# Reviewing a minibinder against an HTH crp-type domain

A helical phenylalanine stands out in this site, an aromatic ring among aliphatic side chains. It belongs to the target, an HTH crp-type domain-containing protein from Rhodospirillales.

Target sequence: MVRSETGAVVGDATKSPALSDYRTSHHTTLRTEAAMLHHHDVISRAVSTDREITLEALRVFTYLSRRLHFDHPVPVLQSELADALGMQRPNVNRAIKLLETKQILLRESKLGRAITFRLNPGLEGSRA

Starting binder: SRIVEFSVYDRGEPVKVTLEFDENDRLIEVRLEAPSGDEETYDFSEENPDNELFIALLAIFLAQ

Predicted starting complex, target first:
């Protein structure tokens, strides 16, 4: 399939439905709709085998994935994370180490007492 | 809205994951339901460029 080679159709997937629908859906593009269908398929494949993941790891992942970036490190204070999630610090630490082991996070230099992390740049192209 | 629902397993017990999308197919909410029935809700409804990345990262996290 030739599309997989150029799957990053940046900026050109704006063939919207009727423009009159744009107010209720103005964050939607044809690429977004296609990505949504792909999201279903990707998630189905990922979980088809009864994945074993602790709830704690999933909670930490969900919280952090919105706050981290690929292109710069962000300080993570484990005490703040523990407080935000109502978790004990050792469980937070274990969850973060799991995310490092799965290569979701890259650990970088400390800033004061806070270790900094970024999302692994090698993952950025995996959405294609 | 659209709902995508699946389970992962914590030491053999199901944890239900629910992803809710708005009419624009943007992720607006993630719900995690513990085996006990306790539920946590994470609000994704504020527009954030990284919401789109969450799904891809989740798939990667679950694949390993």
């Amino acid at each position: 399939m030739v599309r997989s080679e150029t799957g990053a159709v940046v900026g050109d997937a704006t063939k919207s439905p009727a423009l009159s629908d744009y107010r209720t859906s103005h964050h939607t593009t044809l690429r977004t709709e296609a990505a949504m269908l792909h999201h279903h398929d990707v998630i189905s494949r990922a979980v088809s085998t009864d994945r074993e993941i602790t709830l704690e790891a999933l909670r930490v992942f969900t919280y952090l994935s919105r706050r981290l970036h690929f292109d710069h490190p962000v300080p993570v204070l484990q005490s703040e994370l523990a407080d935000a999630l109502g978790m004990q610090r050792p469980n937070v630490n274990r969850a973060i180490k799991l995310l490092e082991t799965k290569q979701i996070l890259l650990r970088e230099s400390k800033l004061g007492r806070a270790i900094t992390f970024r999302l692994n740049p090698g993952l950025e192209g995996s959405r294609a | 809205s659209r709902i995508v629902e699946f389970s992962v397993y914590d030491r053999g017990e199901p944890v239900k994951v629910t992803l809710e999308f708005d009419e624009n197919d943007r992720l607006i909410e993630v719900r995690l339901e513990a085996p006990s029935g306790d539920e946590e809700t994470y609000d994704f409804s504020e527009e954030n460029p990284d919401n789109e990345l969450f799904i891809a990262l989740l798939a990667i996290f679950l694949a390993q």

All structures here are modelled, and effects on binding are predicted from them rather than measured.

The 64-residue binder has four strands and a helix. That helix meets the ring, target Phe61, through binder Phe54, Leu57, Leu58 and the binder's own Phe61. Every swap is in the binder, and each mutant is built on and compared with the running best, initially the starting design.

## Mutant 1

With p.Arg2Glu and p.Ala56Arg, predicted affinity is far lower. Binder Arg2 only grazes target Met36, and Ala56 rests against target Arg127. The mutant has no reliable pose, so the effects of reversing one charge and adding another cannot be separated.

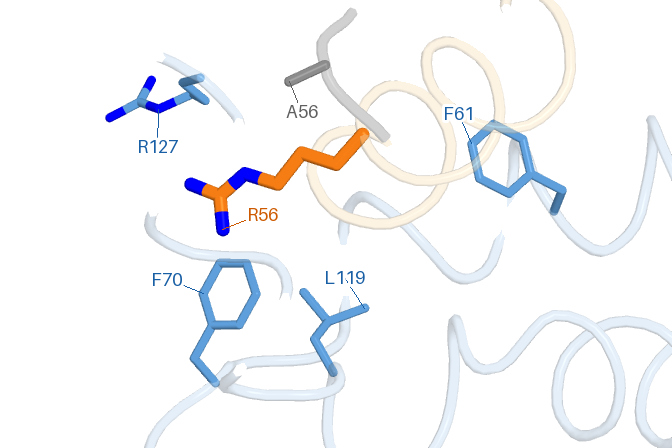
p.Ala56Arg overlaid on the earlier pose near target Phe70 and Arg127, with the old side chain gray, the new one orange and target residues blue. Each close-up shows one of several predicted models, with close polar atoms joined by dashes; the discussion ignores those that don't recur across predictions.

## Mutant 2

Combining p.Val30Ser, p.Glu52Tyr and p.Phe54Arg gives a much poorer predicted binder, with no dependable pose. Binder Val30 covers target Thr62, and Phe54 lies against target Phe61, Thr62 and Ser65. Making both polar plausibly spoils this packing, though the more peripheral swap at 52 may contribute.

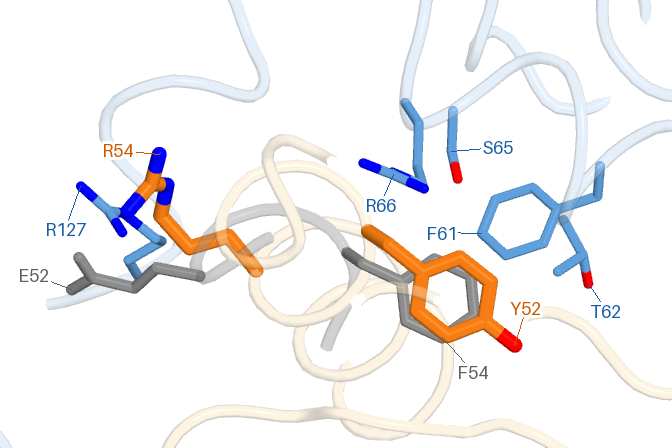
p.Phe54Arg and p.Glu52Tyr overlaid on the earlier pose, with target Phe61, Thr62, Ser65 and Arg127.

## Mutant 3

The swaps p.Val4Phe and p.Tyr42Phe raise predicted affinity, and the mutant becomes the running best. On the first strand, binder Phe4 extends valine's contact with target His40 to His39 and Ile43. Without its hydroxyl, ring 42 keeps target Thr62 and adds Arg59, Tyr63 and Leu85. Broader nonpolar packing may outweigh the lost salt bridge between binder Arg11 and target Glu56.

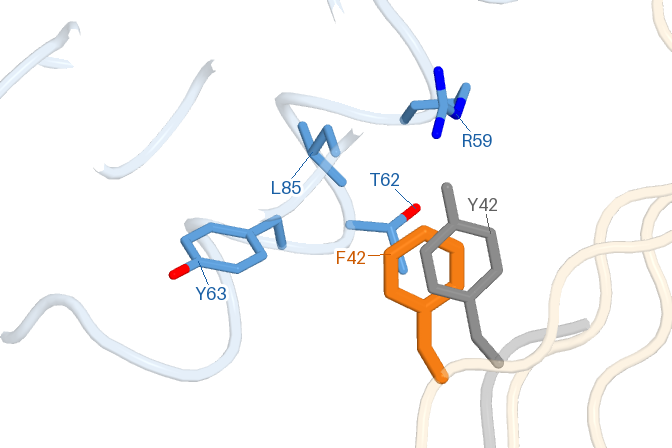
p.Tyr42Phe with target Arg59, Thr62, Tyr63 and Leu85.

## Mutant 4

Predicted affinity is much lower with p.Ala34His and p.Phe54Tyr, and the pose is uncertain. Binder Ala34, on the third strand, just reaches target Leu55, while Phe54 contacts target Phe61 and Ser65. Histidine may be too bulky, or tyrosine may bury a hydroxyl without a partner.

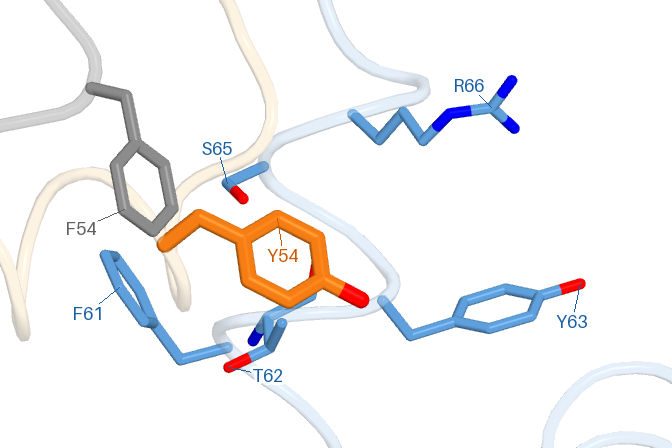
p.Phe54Tyr overlaid on the earlier pose, with target Phe61, Thr62 and Ser65.

## Mutant 5

Making p.Glu23Arg and p.Glu52Lys leaves predicted affinity about the same, and neither is kept. Binder loop residue 23 loses a backbone hydrogen bond to target Thr32, and helix residue 52 loses its faint contacts. Both charges appear peripheral.

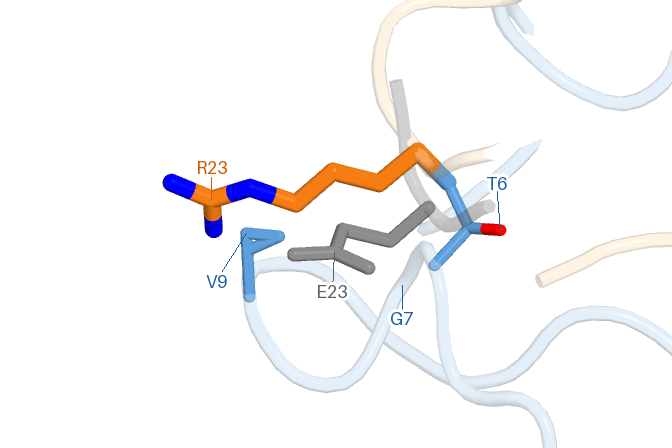
p.Glu23Arg with target Thr6, Gly7 and Val9.

## Mutant 6

The pair p.Ala34Val and p.Leu57Ala makes a far poorer predicted binder, which finds no trustworthy pose. Binder Leu57 fits against target Phe61, Phe70 and Leu119, where alanine would probably leave a cavity. Crowding by valine at 34 is also possible.

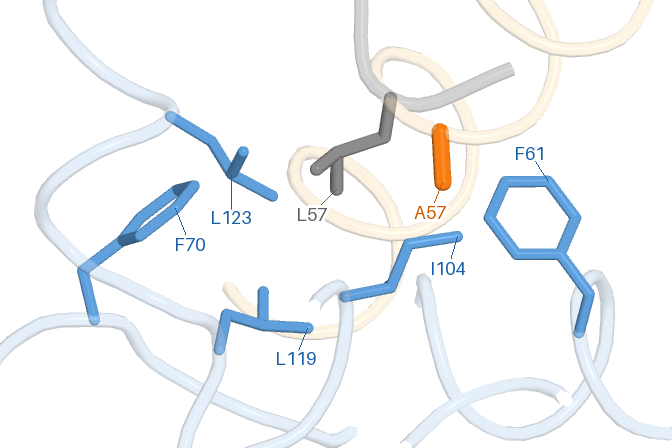
p.Leu57Ala overlaid on the earlier pose, with target Phe61, Phe70 and Leu119.

## Mutant 7

With p.Glu5Arg and p.Leu53Asn, predicted affinity is higher, and both carry forward. Binder residue 5 has no steady contact before or after. Binder Asn53 keeps leucine's packing on target Phe70, gives up Arg127 and hydrogen-bonds to the backbone of Gly125. A polar group may suit this edge, where loop backbone is available.

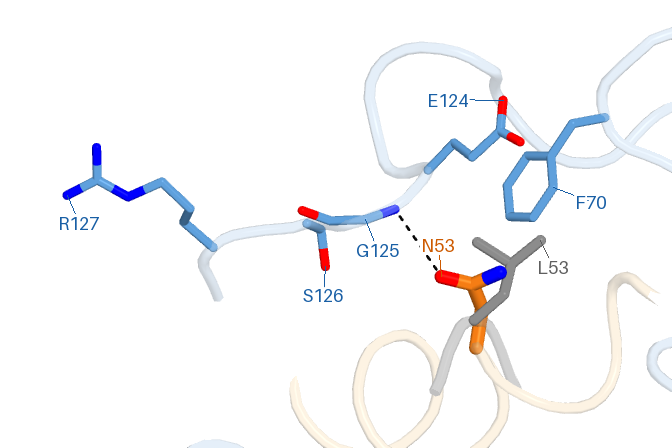
p.Leu53Asn with target Phe70, Gly125 and Arg127.

## Mutant 8

Together, p.Ser7Thr, p.Lys16Thr, p.Pro49Val and p.Ala56Arg give a better predicted binder and a new running best. Binder Ala56 only skims target Ser126, whereas arginine packs against target Leu123 and hydrogen-bonds to its backbone. The threonines make no lasting contact and Val49 only brushes target Ser65, so Arg56 is the likeliest contributor, though it is not isolated. Its acceptance casts suspicion on p.Arg2Glu in mutant 1, although the background has since changed.

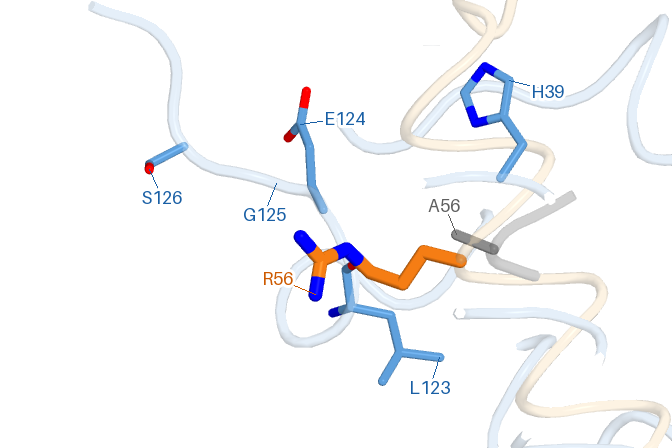
p.Ala56Arg with target His39, Leu123 and Glu124.

## Mutant 9

Predicted affinity falls steeply with p.Phe6Gln and p.Phe44Trp, and no convincing pose emerges. Binder Phe6 covers target Ile43, and loop residue Phe44 lies on target Thr62 and Arg66. Glutamine may be too polar for the former spot, or tryptophan too large for the latter.

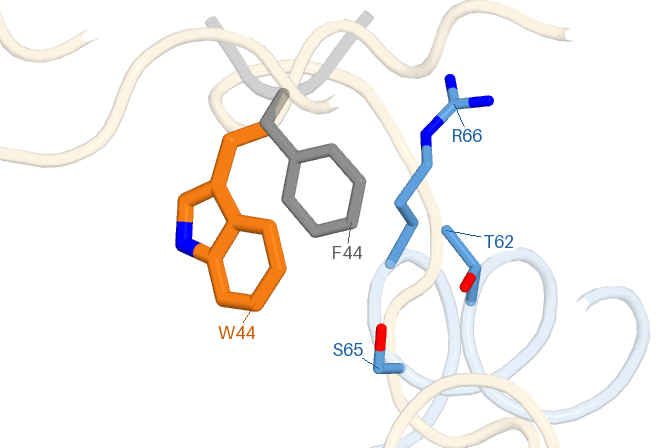
p.Phe44Trp overlaid on the earlier pose, with target Thr62, Ser65 and Arg66.

## Mutant 10

The set p.Arg2Leu, p.Phe4Met, p.Leu58Phe and p.Gln64Asp yields a poorer predicted binder. Packing actually spreads: binder Leu2 adds target Thr32, Met4 adds target Met36 and His39, and Phe58 adds target Leu58. However, the terminal residue leaves target Arg51, and binder Arg56 and Leu57 lose their hydrogen bond and packing, respectively, with target Leu123. The larger ring at 58 may nudge the helix away.

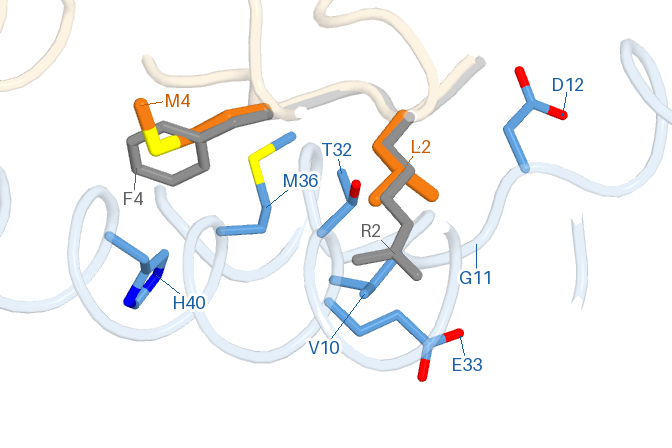
p.Phe4Met and p.Arg2Leu with target Thr32, Met36 and His40, the old binder overlaid on the new pose.

## Mutant 11

With p.Leu32Ala, p.Asn48Gln and p.Asp50Ser, predicted affinity is far lower. Binder Leu32, on the third strand, contacts target Leu58 and Arg59; alanine merely grazes target Leu55. The pose moves, and the first strand loses packing on target Met36, His40 and Ile43. Since loop positions 48 and 50 make no steady contact, the missing leucine is the likeliest cause.

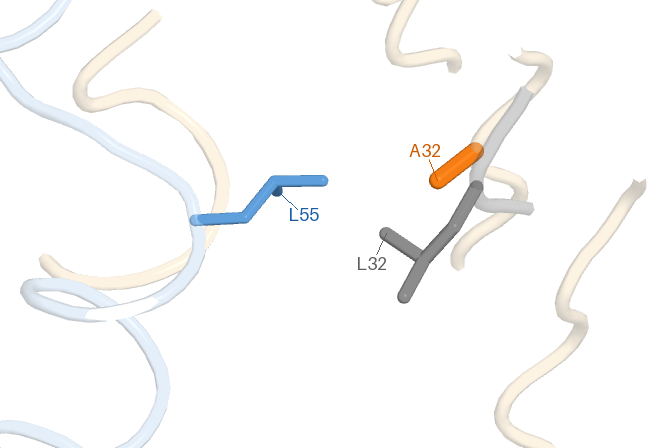
p.Leu32Ala with target Leu55, the old binder overlaid on the new pose.

## Mutant 12

A much poorer predicted binder results from p.Glu23Ile, p.Phe44Ile and p.Leu58Gln, and its placement is unreliable. Binder Leu58 sits against target Ile43 and Phe61, which offer a glutamine amide no side-chain hydrogen bonds. Losing the ring at 44 may also hurt, while Glu23 has little contact to lose.

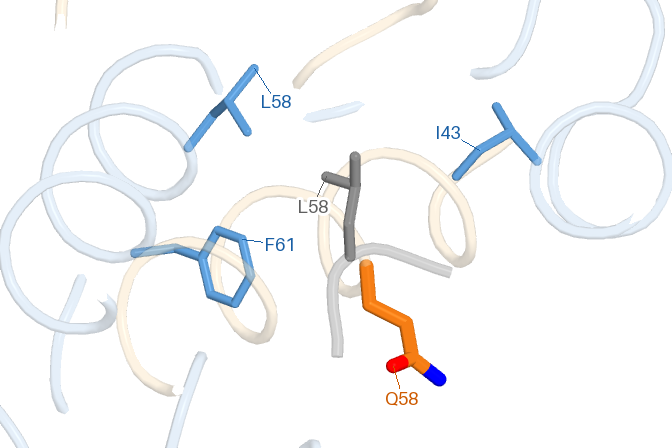
p.Leu58Gln overlaid on the earlier pose, with target Ile43, Leu58 and Phe61.

## Mutant 13

Introducing p.Leu32Arg and p.Leu58Glu lowers predicted affinity sharply, leaving no credible pose. Both binder leucines face the nonpolar stretch formed by target Ile43, Leu58 and Phe61. Burying charges there is probably costly, and arginine would also approach target Arg59.

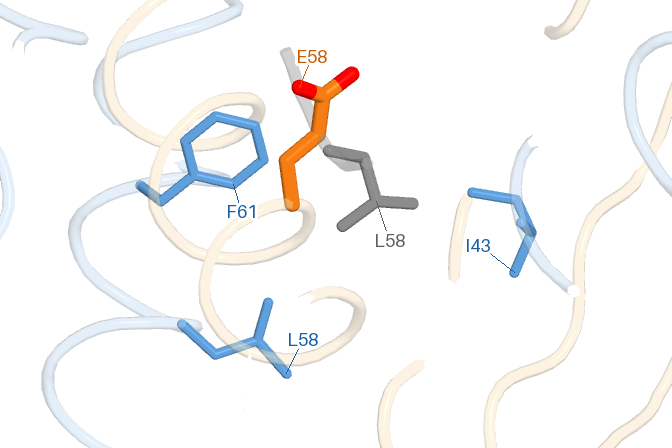
p.Leu58Glu overlaid on the earlier pose, with target Ile43, Leu58 and Phe61.

## Mutant 14

The mutant carrying p.Ala34Trp and p.Phe44Ser is a far poorer predicted binder, with an unresolved pose. Serine cannot match the ring's coverage of target Thr62 and Arg66, and tryptophan may crowd target Leu55. Every swap at binder 34 or 44 accompanies a large loss, but none is made alone.

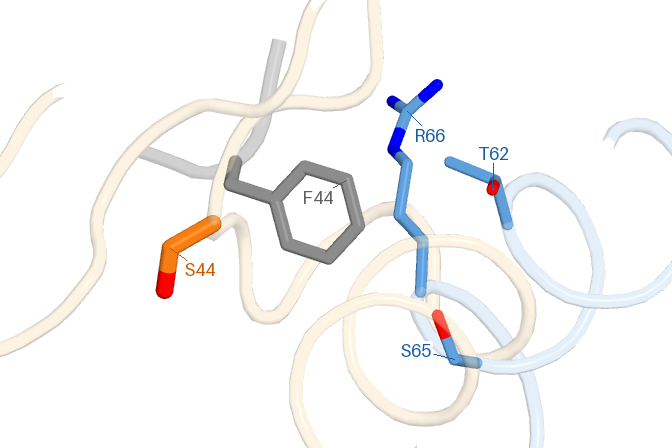
p.Phe44Ser overlaid on the earlier pose, with target Thr62, Ser65 and Arg66.

## Mutant 15

Predicted affinity is lower with p.Phe21Leu, p.Asp50Glu and p.Arg56Lys. Binder residue 21, on the second strand, loses target Met36 and His39, while 50 stays out of contact. Binder Lys56 packs on target His39 and Leu123 but lacks arginine's hydrogen bond to the Leu123 backbone. That missing bond may help explain the loss, though the whole pose also shifts.

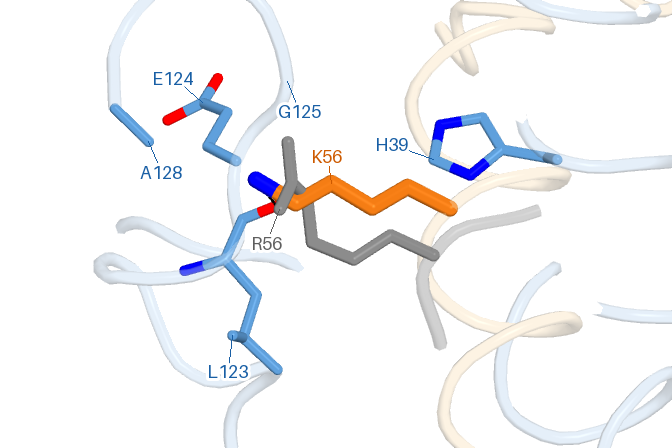
p.Arg56Lys with target His39, Leu123 and Glu124.

## Mutant 16

With p.Asp50Ile and p.Phe61Glu, the design is a much poorer predicted binder and has no reliable pose. Binder Phe61 nests among target Ile53, Ala57, Leu58, Phe61, Leu99 and Ile104, whereas Asp50 makes no steady contact. A carboxylate in that hydrophobic pocket is the probable cause.

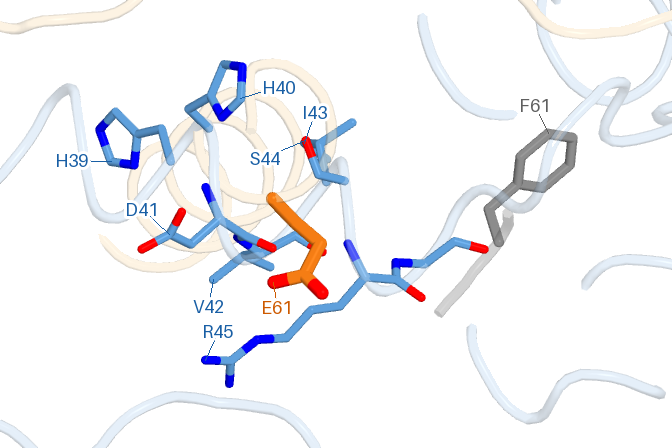
p.Phe61Glu overlaid on the earlier pose, with target His39, Val42, Ile43 and Ala46.

## Mutant 17

The swaps p.Phe21Ala and p.Glu47Gln leave predicted affinity essentially unchanged and are not retained. Binder Gln47 still lies against target Arg66, but Ala21 loses target Met36 and His39. As the pose shifts, binder Phe44 gains target Ser65 and binder Phe61 gains target Leu98, perhaps offsetting the losses. The ring at 21 appears dispensable, making it a weaker suspect in mutant 15.

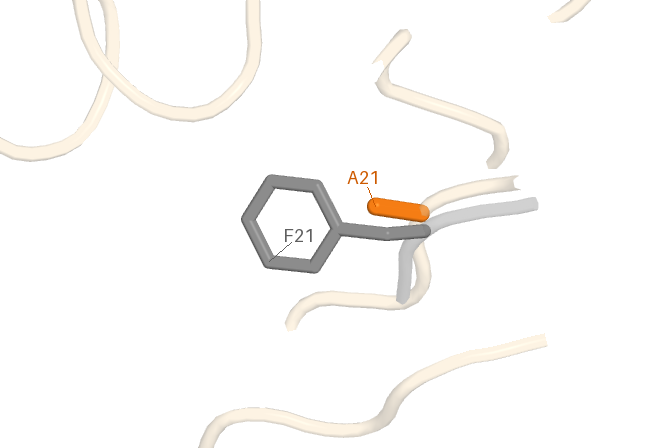
p.Phe21Ala with the old binder overlaid on the new pose and no target residue near enough to draw.

## Mutant 18

Combining p.Phe4Leu, p.Asn51Gly and p.Asn53Glu gives higher predicted affinity, and all are kept. Binder Leu4 holds target His40 and trades Ile43 for His39, which residue 51 still only grazes. Binder Glu53 preserves the hydrogen bond to the backbone of target Gly125, but leaves Phe70 and puts a like charge beside Glu124. These contacts do not explain the gain.

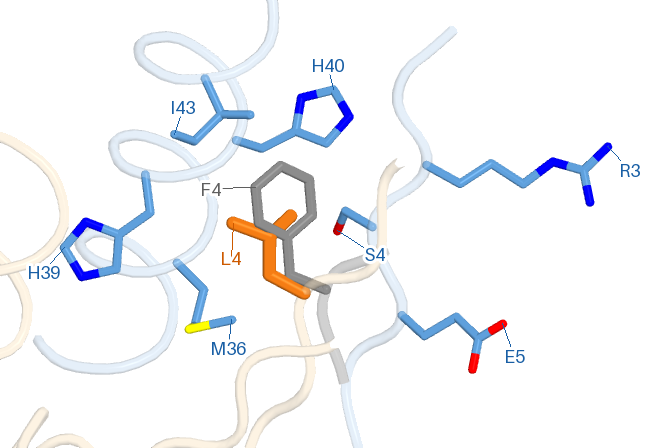
p.Phe4Leu with target Met36, His39, His40 and Ile43.

## What the predictions favor

Mutant 18 is the best overall, a far better predicted binder than the start, with a confidently modelled interface. It accumulates the swaps of mutants 3, 7, 8 and 18.

Final binder: SRILRFTVYDRGEPVTVTLEFDENDRLIEVRLEAPSGDEETFDFSEENVDGEEFIRLLAIFLAQ

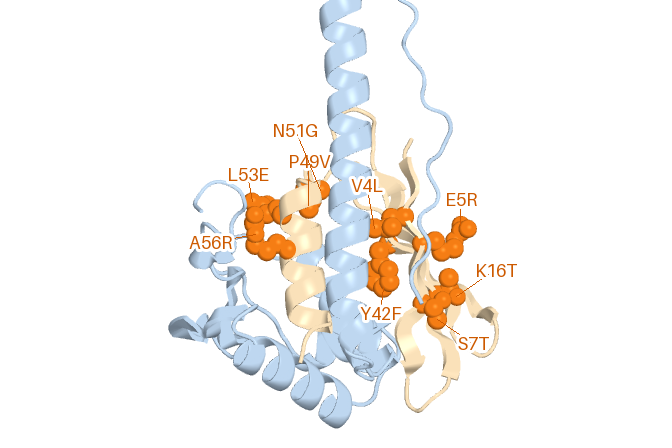
The final complex, target pale blue and binder pale orange, with side chains that differ from the start as orange spheres.

The predictions favor a hydrophobic core around target Phe61. Binder Phe54, Leu57 and Leu58 surround that ring, and binder Phe61 fills the pocket extending to target Leu99 and Ile104. On the sheet side, they favor binder Phe6 against target Ile43, Leu32 against target Leu58 and Arg59, and phenylalanines at 42 and 44 around target Thr62. Binder position 4 accepts leucine or phenylalanine beside target His40.

At the rim, they favor polar side chains that reach the target's backbone: binder Arg56 to Leu123, and Asn53 or Glu53 to Gly125. Binder positions 21, 23, 47 and 52 appear tolerant.

Because swaps always come in groups, these preferences are inferences. The predictions argue against enlarging binder Ala34, replacing Phe44, shrinking Leu32 or Leu57, and above all putting polar or charged groups into the core at 54, 58 or 61.